The surface covered by this nanobody, on a bacterial carboxymuconolactone decarboxylase-like domain-containing protein, was mostly helical, with aromatic and aliphatic side chains lying alongside charged ones. All structures and binding outcomes described here were computational predictions, and none was measured.

Target sequence: MTSHYLLNNLSAVPLESASEAQALILNQAKKQVGFIPNMYSNMVNLPALLDTYLHGYGLFRESSDLTPAEQEVVFLAISKANNCHYCMAAHSTLAANYSGVAEDVLTAIRGGDVINDTKLAALYAMAVEVNDSRGRPDAASVRTFLQAGYTELHLLAIILAVSVKVLSNYSNHLFNTEVDDVFATYKIT

Starting nanobody: QVQLVESGGGLVQPGGSLRLSCAASGSIDILMEMGWYRQAPGEQRESVASMVFMLGNRYADSVKGRFTISRDNAKNTVALQMNSLKPEDTAVYYCHAVIFEDGRLVNYWGQGTQVTVSS

Predicted structure:
């Protein structure tokens, strides 16, 4: 799938030339992350877009009742389904180095193969189905998800994750966001 | 290039508190993780608490609720507030950082500071 840059008048906003509203949000992100990812420099062209993303991202991390590994599996599932190369690189980097996703699980997700952990496979499948069905997963899929040990509140957490990744995946498509060097190991070619 | 300098170790009675501090200096590109490890005699070095890029704070199960990691972003300083200390917390505590530089992750370690909880 070929990505291209669709925006003629909007470009990355460096902190040095940011407006007061943009700088406020970029500085908050830098405190949280230690640098300003390329995605944020693009999204901040509309401060509300980045602000909403950061808020929802933080709430999902804090309130989903999912482990860090499960959170990454959900983000990877959605980002792969949406064909977002930037977010696949970023979340693969987090999965491999920090969230505790087993190497075989990450390899399976990235390659489109069977996930041998049945609980994580059920989580992955539900995240993809919620995303692709626009919130209308079939009843059998929901039963499988619940039988794997997840709850109806986890199903709502997936909706939160989909919302967060729509903000990032779709903006990355419009900007054709360049993958940061720190994420380059997992760049999709 | 990056140097980590710890302070705040010492001797404390059980139930007491200590605050460790670690300042990072030098050329820091992207800070991926900063935190604390400890090593008791005859034991392997173990992670105690860390601040991890985009994932927030992490704690060993043995210290949850007693230890709090915090960061002073203006000074690249990380602190570990250690409350309700136990003899089992006796160890050398090492500041640790993971920095992305020159296309790879590089680990940096401080010299260590002794924490002794007398029983």
């Amino acid at each position: 799938m070929t990505s291209h840059y669709l925006l003629n008048n909007l470009s990355a906003v460096p902190l040095e030339s940011a407006s007061e509203a943009q700088a406020l949000i970029l500085n908050q992100a830098k405190k949280q992350v230690g640098f300003i990812p390329n995605m944020y420099s693009n999204m901040v062209n509309l401060p509300a877009l980045l602000d909403t993303y950061l808020h929802g991202y933080g709430l999902f991390r804090e309130s989903s009742d999912l482990t860090p590994a499960e959170q990454e599996v959900v983000f990877l599932a959605i980002s792969k389904a949406n064909n977002c190369h930037y977010c696949m690189a970023a979340h693969s980097t987090l999965a491999a180095n920090y969230s505790g996703v087993a190497e075989d699980v990450l390899t399976a997700i990235r390659g489109g193969d069977v996930i041998n952990d049945t609980k994580l496979a059920a989580l992955y499948a539900m995240a993809v189905e919620v995303n692709d069905s626009r919130g209308r997963p079939d009843a059998a899929s929901v039963r499988t998800f619940l039988q794997a040990g997840y709850t109806e509140l986890h199903l709502l957490a997936i909706i939160l994750a989909v919302s967060v990744k729509v903000l990032s995946n779709y903006s990355n498509h419009l900007f054709n966001t360049e993958v940061d060097d720190v994420f380059a190991t997992y760049k999709i070619t | 290039q990056v140097q980590l300098v710890e302070s705040g170790g010492g001797l404390v009675q059980p139930g007491g508190s200590l605050r460790l501090s670690c300042a990072a200096s030098g050329s820091i590109d992207i800070l991926m993780e900063m935190g604390w490890y400890r090593q008791a005699p005859g034991e392997q070095r173990e992670s105690v608490a860390s601040m991890v890029f985009m994932l927030g704070n992490r704690y060993a199960d043995s210290v949850k609720g007693r230890f709090t990691i915090s960061r002073d972003n203006a000074k690249n300083t990380v602190a570990l507030q250690m409350n309700s200390l136990k003899p089992e917390d006796t160890a050398v505590y090492y500041c640790h950082a993971v920095i992305f530089e020159d296309g790879r992750l590089v680990n940096y370690w401080g010299q260590g500071t002794q924490v002794t909880v007398s029983s």

Numbering is sequential along each chain and follows no antibody scheme. In the starting model, the binder's CDR2 placed Phe53 against the target's Val33, Phe35, Leu94 and Phe183, with its neighbours reaching the target's Tyr57, Arg61, Tyr98 and Ser99. CDR1 touched the target's Phe35, Tyr98 and Val182, and CDR3 lay on its Asp181 and Val182. Each mutant was made from and compared with the reference, meaning the best design up to that point.

## Mutant 1: positions 30 and 55

I30L+L55T ranked lower than the starting design. The binder's Ile30 had rested on the target's Phe35, and its Leu55 on the target's Arg61, Tyr98 and Ser99. Threonine is shorter and more polar than leucine and may have covered that surface poorly, but the mutant could not be placed reliably, and neither mutation was tested alone.

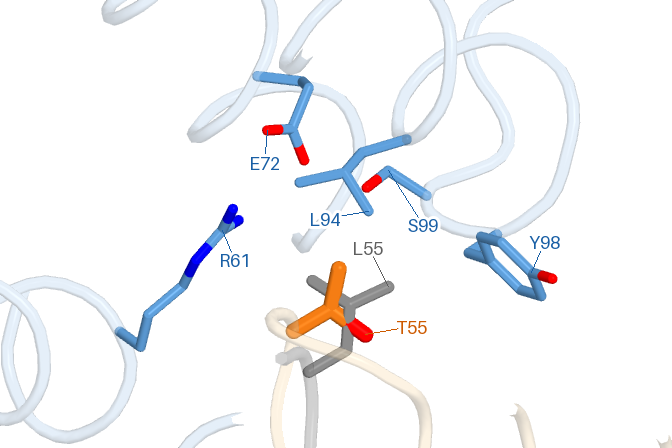
L55T, with the old side chain in gray, the new one in orange and target residues including Arg61, Tyr98 and Ser99 in blue. Here and below, any dashes link polar atoms that lie close in one sampled model; only those that persist from model to model count as bonds in the text.

## Mutant 2: position 55

L55K was predicted to diminish binding sharply. No trustworthy arrangement of the complex emerged, so the lysine's contacts were unknown. The leucine had lain against the target's Arg61, and a positive charge there would plausibly be repelled while also giving up nonpolar packing.

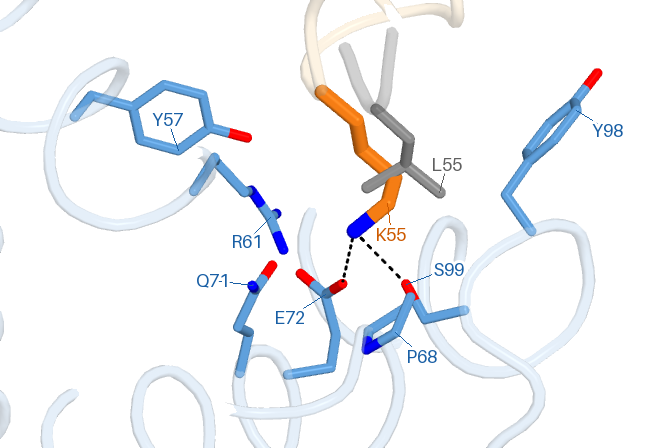
L55K near the target's Arg61, Glu72 and Tyr98.

## Mutant 3: positions 58 and 100

With R58Y+F100Q, predicted affinity was far lower. The binder's Arg58 had hydrogen-bonded to the backbone of the target's Tyr98, while Phe100 in CDR3 had covered the target's Asp181 and Val182. Losing either interaction could have mattered, and the model was too uncertain to show what replaced them.

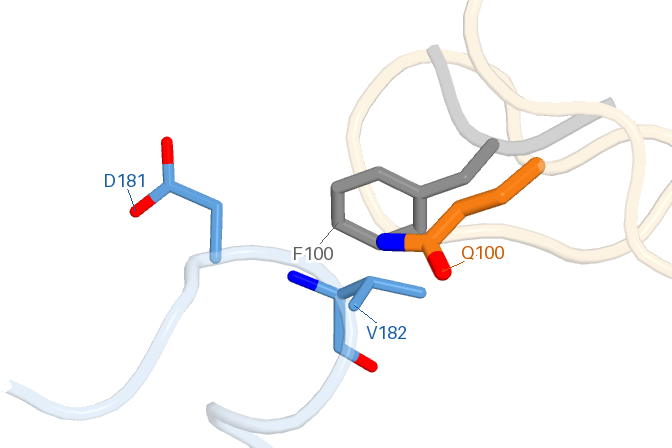
F100Q beside the target's Asp181 and Val182.

## Mutant 4: position 30

I30K was predicted to boost binding and became the reference. Like the isoleucine, this CDR1 lysine leaned on the target's Phe35, but it also reached Val182 and formed a salt bridge with Asp181. Lysine probably suited the spot because its hydrocarbon stem could preserve the packing while its charged tip met the carboxylate.

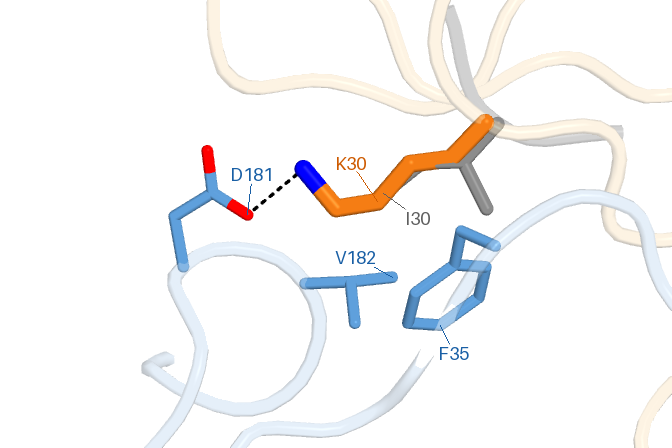
I30K with the target's Phe35, Asp181 and Val182.

## Mutant 5: positions 32 and 56

M32L+G56P increased predicted affinity, and both mutations were carried forward. In CDR1, Leu32 kept the methionine's contact with the target's Val182 and added Phe35. In CDR2, Pro56 met the target's Arg61 and Glu62, where glycine had made no consistent contact. The binder's Leu55 gained a backbone hydrogen bond to the target's Gln32, as its Met54 lost one to the target's Arg61. Added packing or a stiffer loop could explain the gain, which could not be assigned to either mutation.

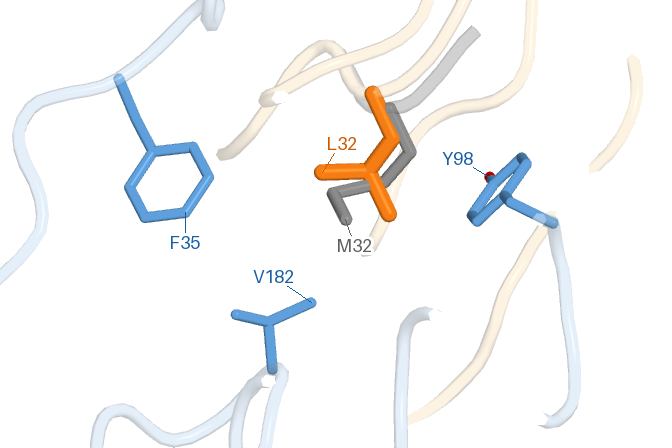
M32L among the target's Phe35, Tyr98 and Val182.

## Mutant 6: positions 30, 52 and 55

K30I+V52I+L55E was predicted to destabilize the complex severely. Restoring the binder's Ile30 removed the salt bridge to the target's Asp181, while its Ile52 sat on the target's Tyr98 as valine had. The new Glu55 hydrogen-bonded to the target's Ser99, but left Arg61 and came close to the like-charged Glu72. Losing a favorable charge pair while adding an unfavorable one was the likeliest explanation.

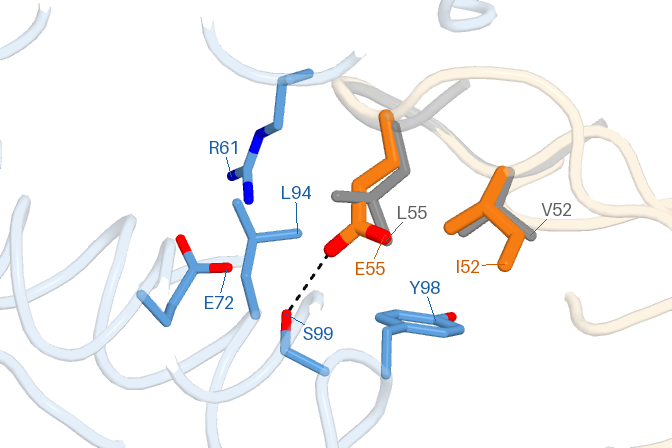
L55E and V52I near the target's Glu72, Tyr98 and Ser99.

## Mutant 7: positions 52 and 54

V52I+M54E ranked higher and took over as the reference. The binder's Ile52 again lay on the target's Tyr98. Its Glu54 retained the methionine's packing against the target's Leu94 and backbone hydrogen bond to Tyr57, and added a hydrogen bond to Tyr40. That bond may have helped, as may the bulkier isoleucine, even though the binder's Leu55 lost its link to the target's Gln32.

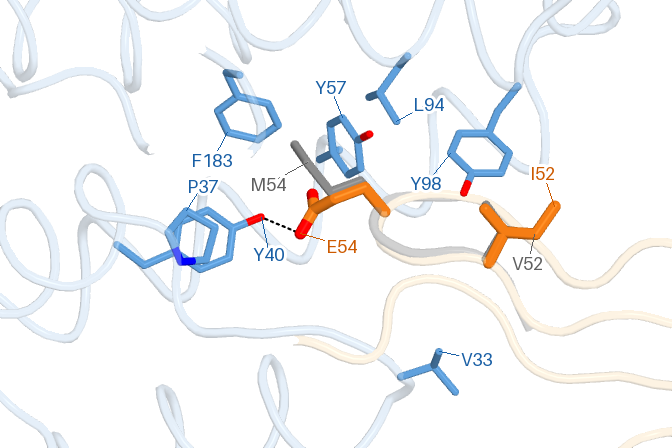
M54E and V52I with the target's Tyr40, Tyr57, Leu94 and Tyr98.

## Mutant 8: position 31

For L31M, predicted affinity decreased. Either residue held the target's Gly34 through a hydrogen bond between backbones. Other contacts shifted in both directions: the binder's Lys30 left the target's Phe35, for example, while its Glu33 gained a hydrogen bond to the target's Tyr98. The contacts did not clearly explain the decline.

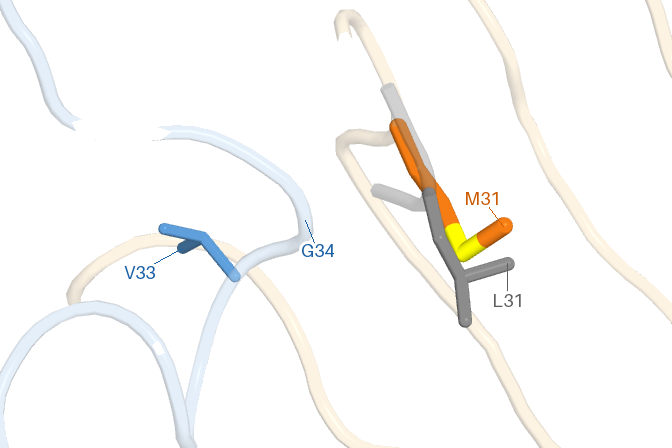
L31M beside the target's Val33 and Gly34.

## Mutant 9: positions 54 and 100

E54H+F100Y ranked far lower. The binder's His54 kept the hydrogen bonds to the target's Tyr40 and Tyr57, and pressed against those residues and Pro37 instead of Leu94. The new Tyr100 stayed on the target's Asp181 and Val182 and bonded to the Asp181 backbone. Little in these contacts accounted for so large a drop.

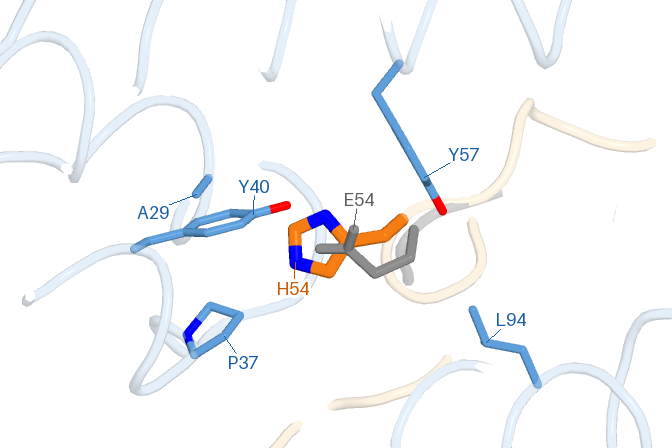
E54H among the target's Pro37, Tyr40, Tyr57 and Leu94.

## Mutant 10: position 54

E54D lowered predicted affinity. The aspartate hydrogen-bonded to the target's Tyr40 and Tyr57 but no longer reached Leu94, and the binder's neighbouring Phe53 came away from the target's Leu94 and Tyr98. With the charge unchanged, length was the likely issue: the shorter side chain may have drawn the loop off the hydrophobic surface to satisfy its polar partners.

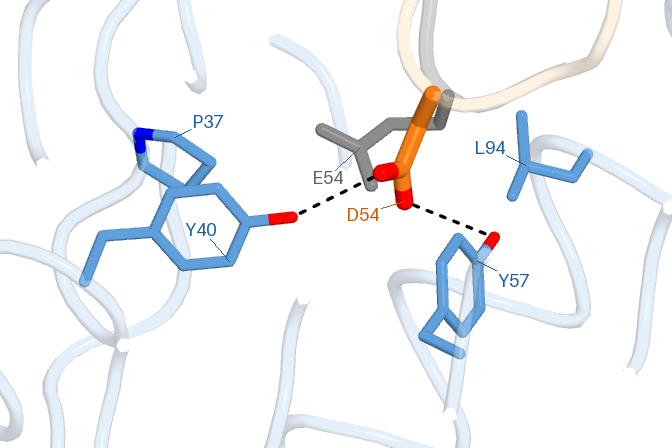
E54D with the target's Tyr40, Tyr57 and Leu94.

## Mutant 11: position 100

F100N was predicted to diminish binding greatly. The asparagine still touched the target's Val182 and hydrogen-bonded to its backbone and to Thr185, but the ring's packing on Asp181 was gone. The binder's Lys30 and Leu32 also left the target's Phe35. A small polar group apparently could not replace a broad aromatic face.

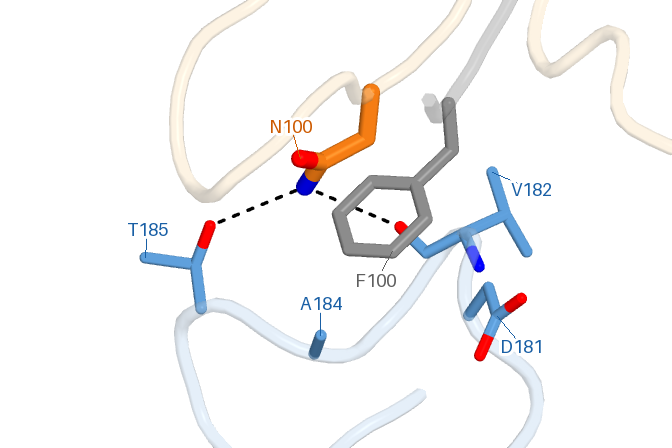
F100N near the target's Asp181, Val182 and Thr185, with the old binder laid onto the new pose.

## Mutant 12: position 100

F100M ranked lower than the reference. Where phenylalanine had sat on the target's Asp181 and Val182, methionine only grazed Thr93, Asn97, Val182 and Thr185, and the same CDR1 residues lost the target's Phe35. Staying nonpolar may have made it less costly than asparagine, but a flexible chain seemed a poor stand-in for a flat ring.

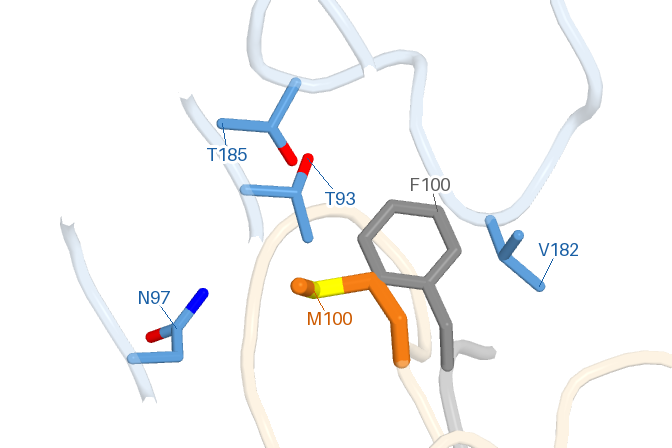
F100M near the target's Thr93, Asn97, Val182 and Thr185, with the old binder superposed on the new pose.

## Mutant 13: position 32

With L32F, predicted affinity was lower. The ring kept the leucine's contacts with the target's Phe35 and Val182 and extended to Leu94, Tyr98 and Phe183. However, the binder's Phe53 and Glu54 both lost the target's Leu94, and Phe53 also lost the target's Tyr98. The larger residue seemed to compete for surface that CDR2 already occupied.

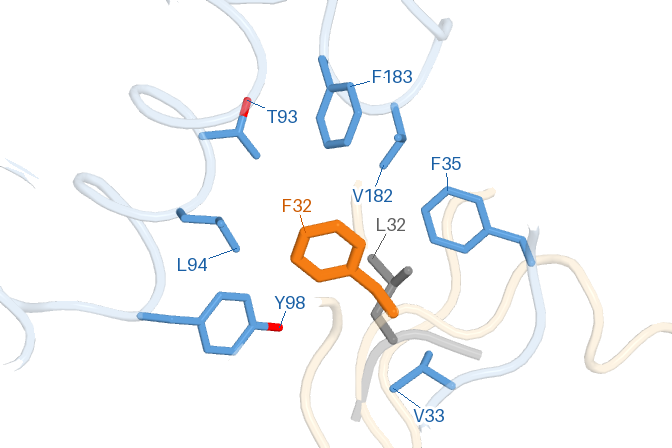
L32F among the target's Phe35, Leu94, Tyr98 and Phe183.

## Mutant 14: position 100

F100K was predicted to destabilize the complex markedly. The lysine touched the target's Val182 and hydrogen-bonded to Thr185, but neither covered nor paired with Asp181. The binder's Lys30 meanwhile lost its own salt bridge to that aspartate. Adding a positive charge near an acid thus produced no new ion pair, and the missing ring probably compounded the loss.

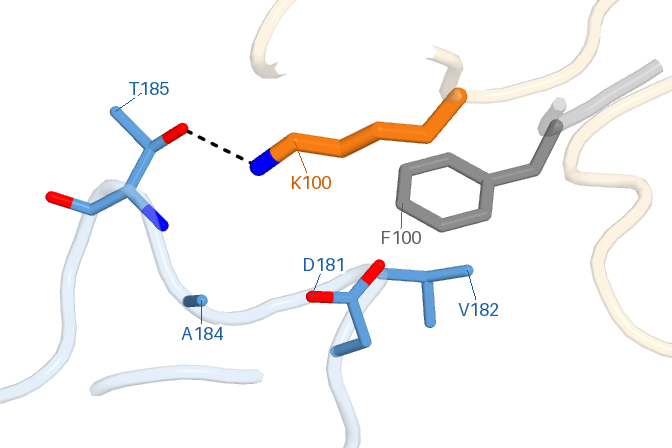
F100K beside the target's Asp181, Val182 and Thr185.

## Mutant 15: positions 30, 53 and 105

K30V+F53L+L105F decreased predicted affinity steeply. The binder's Val30 kept the target's Phe35 but lost Val182 and the Asp181 salt bridge. Its Leu53 held the target's Leu94 and Tyr98 but gave up Val33, Phe35 and Phe183. In CDR3, Phe105 settled on the target's Asn97, which leucine had only brushed, presumably too little to offset those losses.

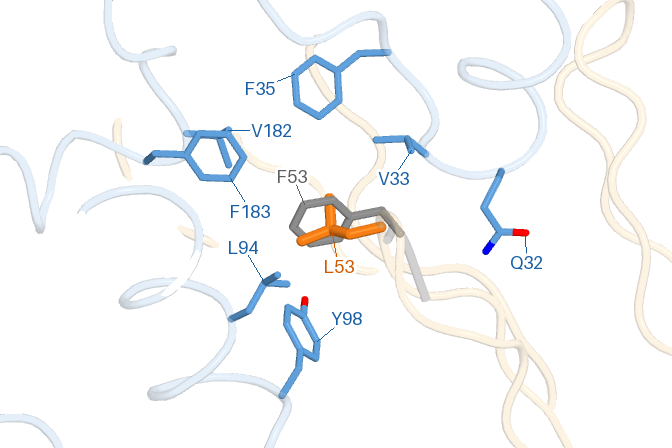
F53L among the target's Val33, Phe35, Leu94 and Phe183.

## Mutant 16: positions 52, 53 and 98

I52T+F53L+V98I ranked much lower, and its binding mode was unresolved. In the reference, the binder's Ile52 had lain against the target's Tyr98, which the binder's Val98 only skimmed. Shrinking Phe53 in CDR2 was a natural suspect, since the previous mutant shared that change, but it was never tested alone.

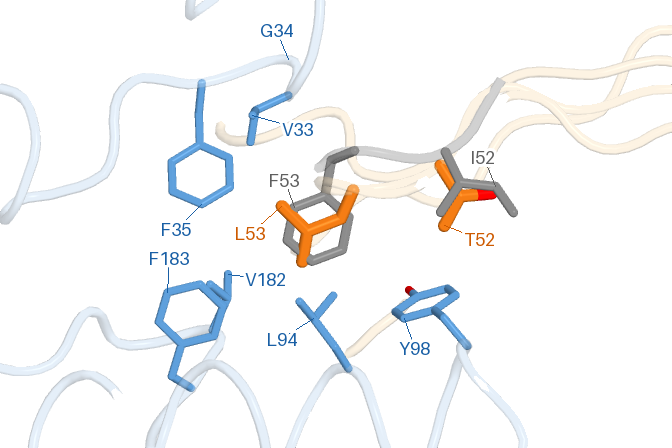
F53L and I52T near the target's Phe35, Leu94 and Tyr98.

## Mutant 17: positions 31 and 56

For L31Q+P56L, predicted affinity was far lower. The binder's Leu31 had bonded through its backbone to the target's Gly34, and its Pro56 had rested on the target's Arg61. Either substitution might have altered a loop's shape, but without a dependable model of the complex the cause remained open.

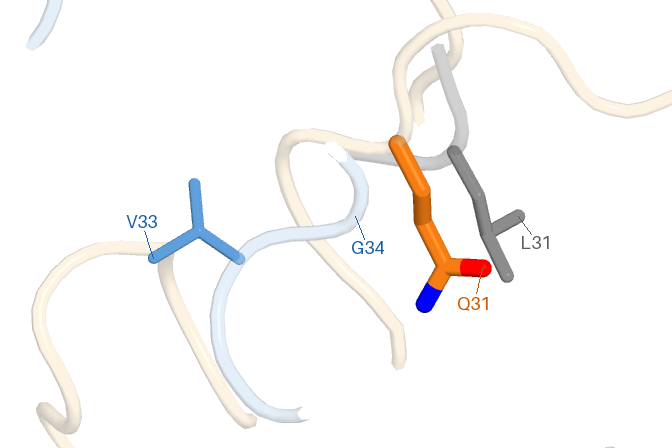
L31Q beside the target's Val33 and Gly34.

## Mutant 18: positions 29, 54 and 98

D29Y+E54L+V98D was predicted to stabilize the complex and became the reference. In CDR1, Asp29 had sat near the like charge of the target's Asp181, whereas Tyr29 packed against it and donated a hydrogen bond. In CDR2, Leu54 gave up the bond to the target's Tyr40, kept Leu94 and the backbone bond to Tyr57, and added Val33 and Phe183. In CDR3, Asp98 turned a glancing contact with the target's Tyr98 into packing and a hydrogen bond, while the binder's Leu32 shifted from the target's Phe35 to that same tyrosine. Relieved repulsion, wider hydrophobic contact and new hydrogen bonds could all have contributed, in unknown shares.

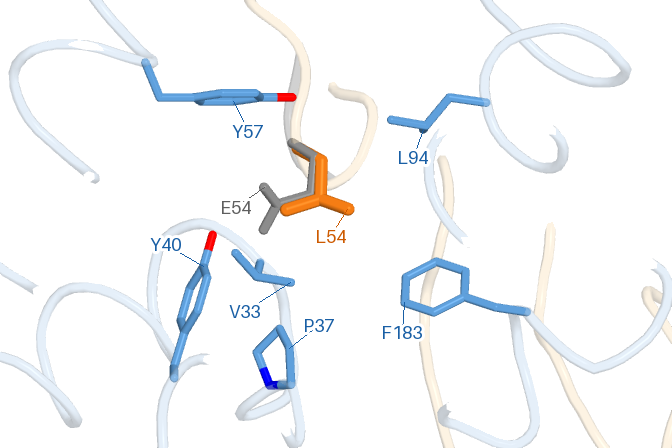
E54L among the target's Val33, Tyr57, Leu94 and Phe183.

## The resulting design

Mutant 18 was the best overall and ranked far higher than the starting nanobody, with a confidently modelled interface. Relative to the start, it carried D29Y+I30K+M32L+V52I+M54L+G56P+V98D.

Final nanobody: QVQLVESGGGLVQPGGSLRLSCAASGSIYKLLEMGWYRQAPGEQRESVASMIFLLPNRYADSVKGRFTISRDNAKNTVALQMNSLKPEDTAVYYCHADIFEDGRLVNYWGQGTQVTVSS

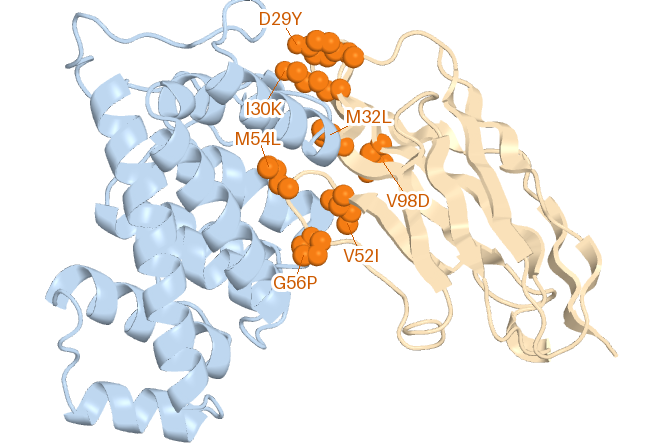
The whole final complex, with the target in pale blue, the binder in pale orange and side chains that differ from the start as orange spheres.

## What the predictions favored

The predictions favored a hydrophobic CDR2, with Phe53 and Leu54 on the target's patch of Val33, Phe35, Leu94 and Phe183, flanked by the binder's Ile52, Leu55 and Pro56. Binder position 54 also accepted glutamate, which like leucine reached the target's Leu94. The target's Tyr98 was a hub, packed by residues from every CDR and hydrogen-bonded by the binder's Arg58 and Asp98.

Around the target's Asp181 and Val182, the favored binder residues were Tyr29, Lys30 and Phe100. Single mutations gave the firmest support to lysine at 30, phenylalanine at 100 and leucine at 31 and 32, while the gains involving 29, 52, 54, 56 and 98 came only in combinations.

On the binder, the predictions argued against a charge at 55, a ring at 32, aspartate at 54, replacing Phe100 and probably shrinking Phe53. Extra hydrogen bonds were generally no substitute for lost packing or the Lys30 salt bridge.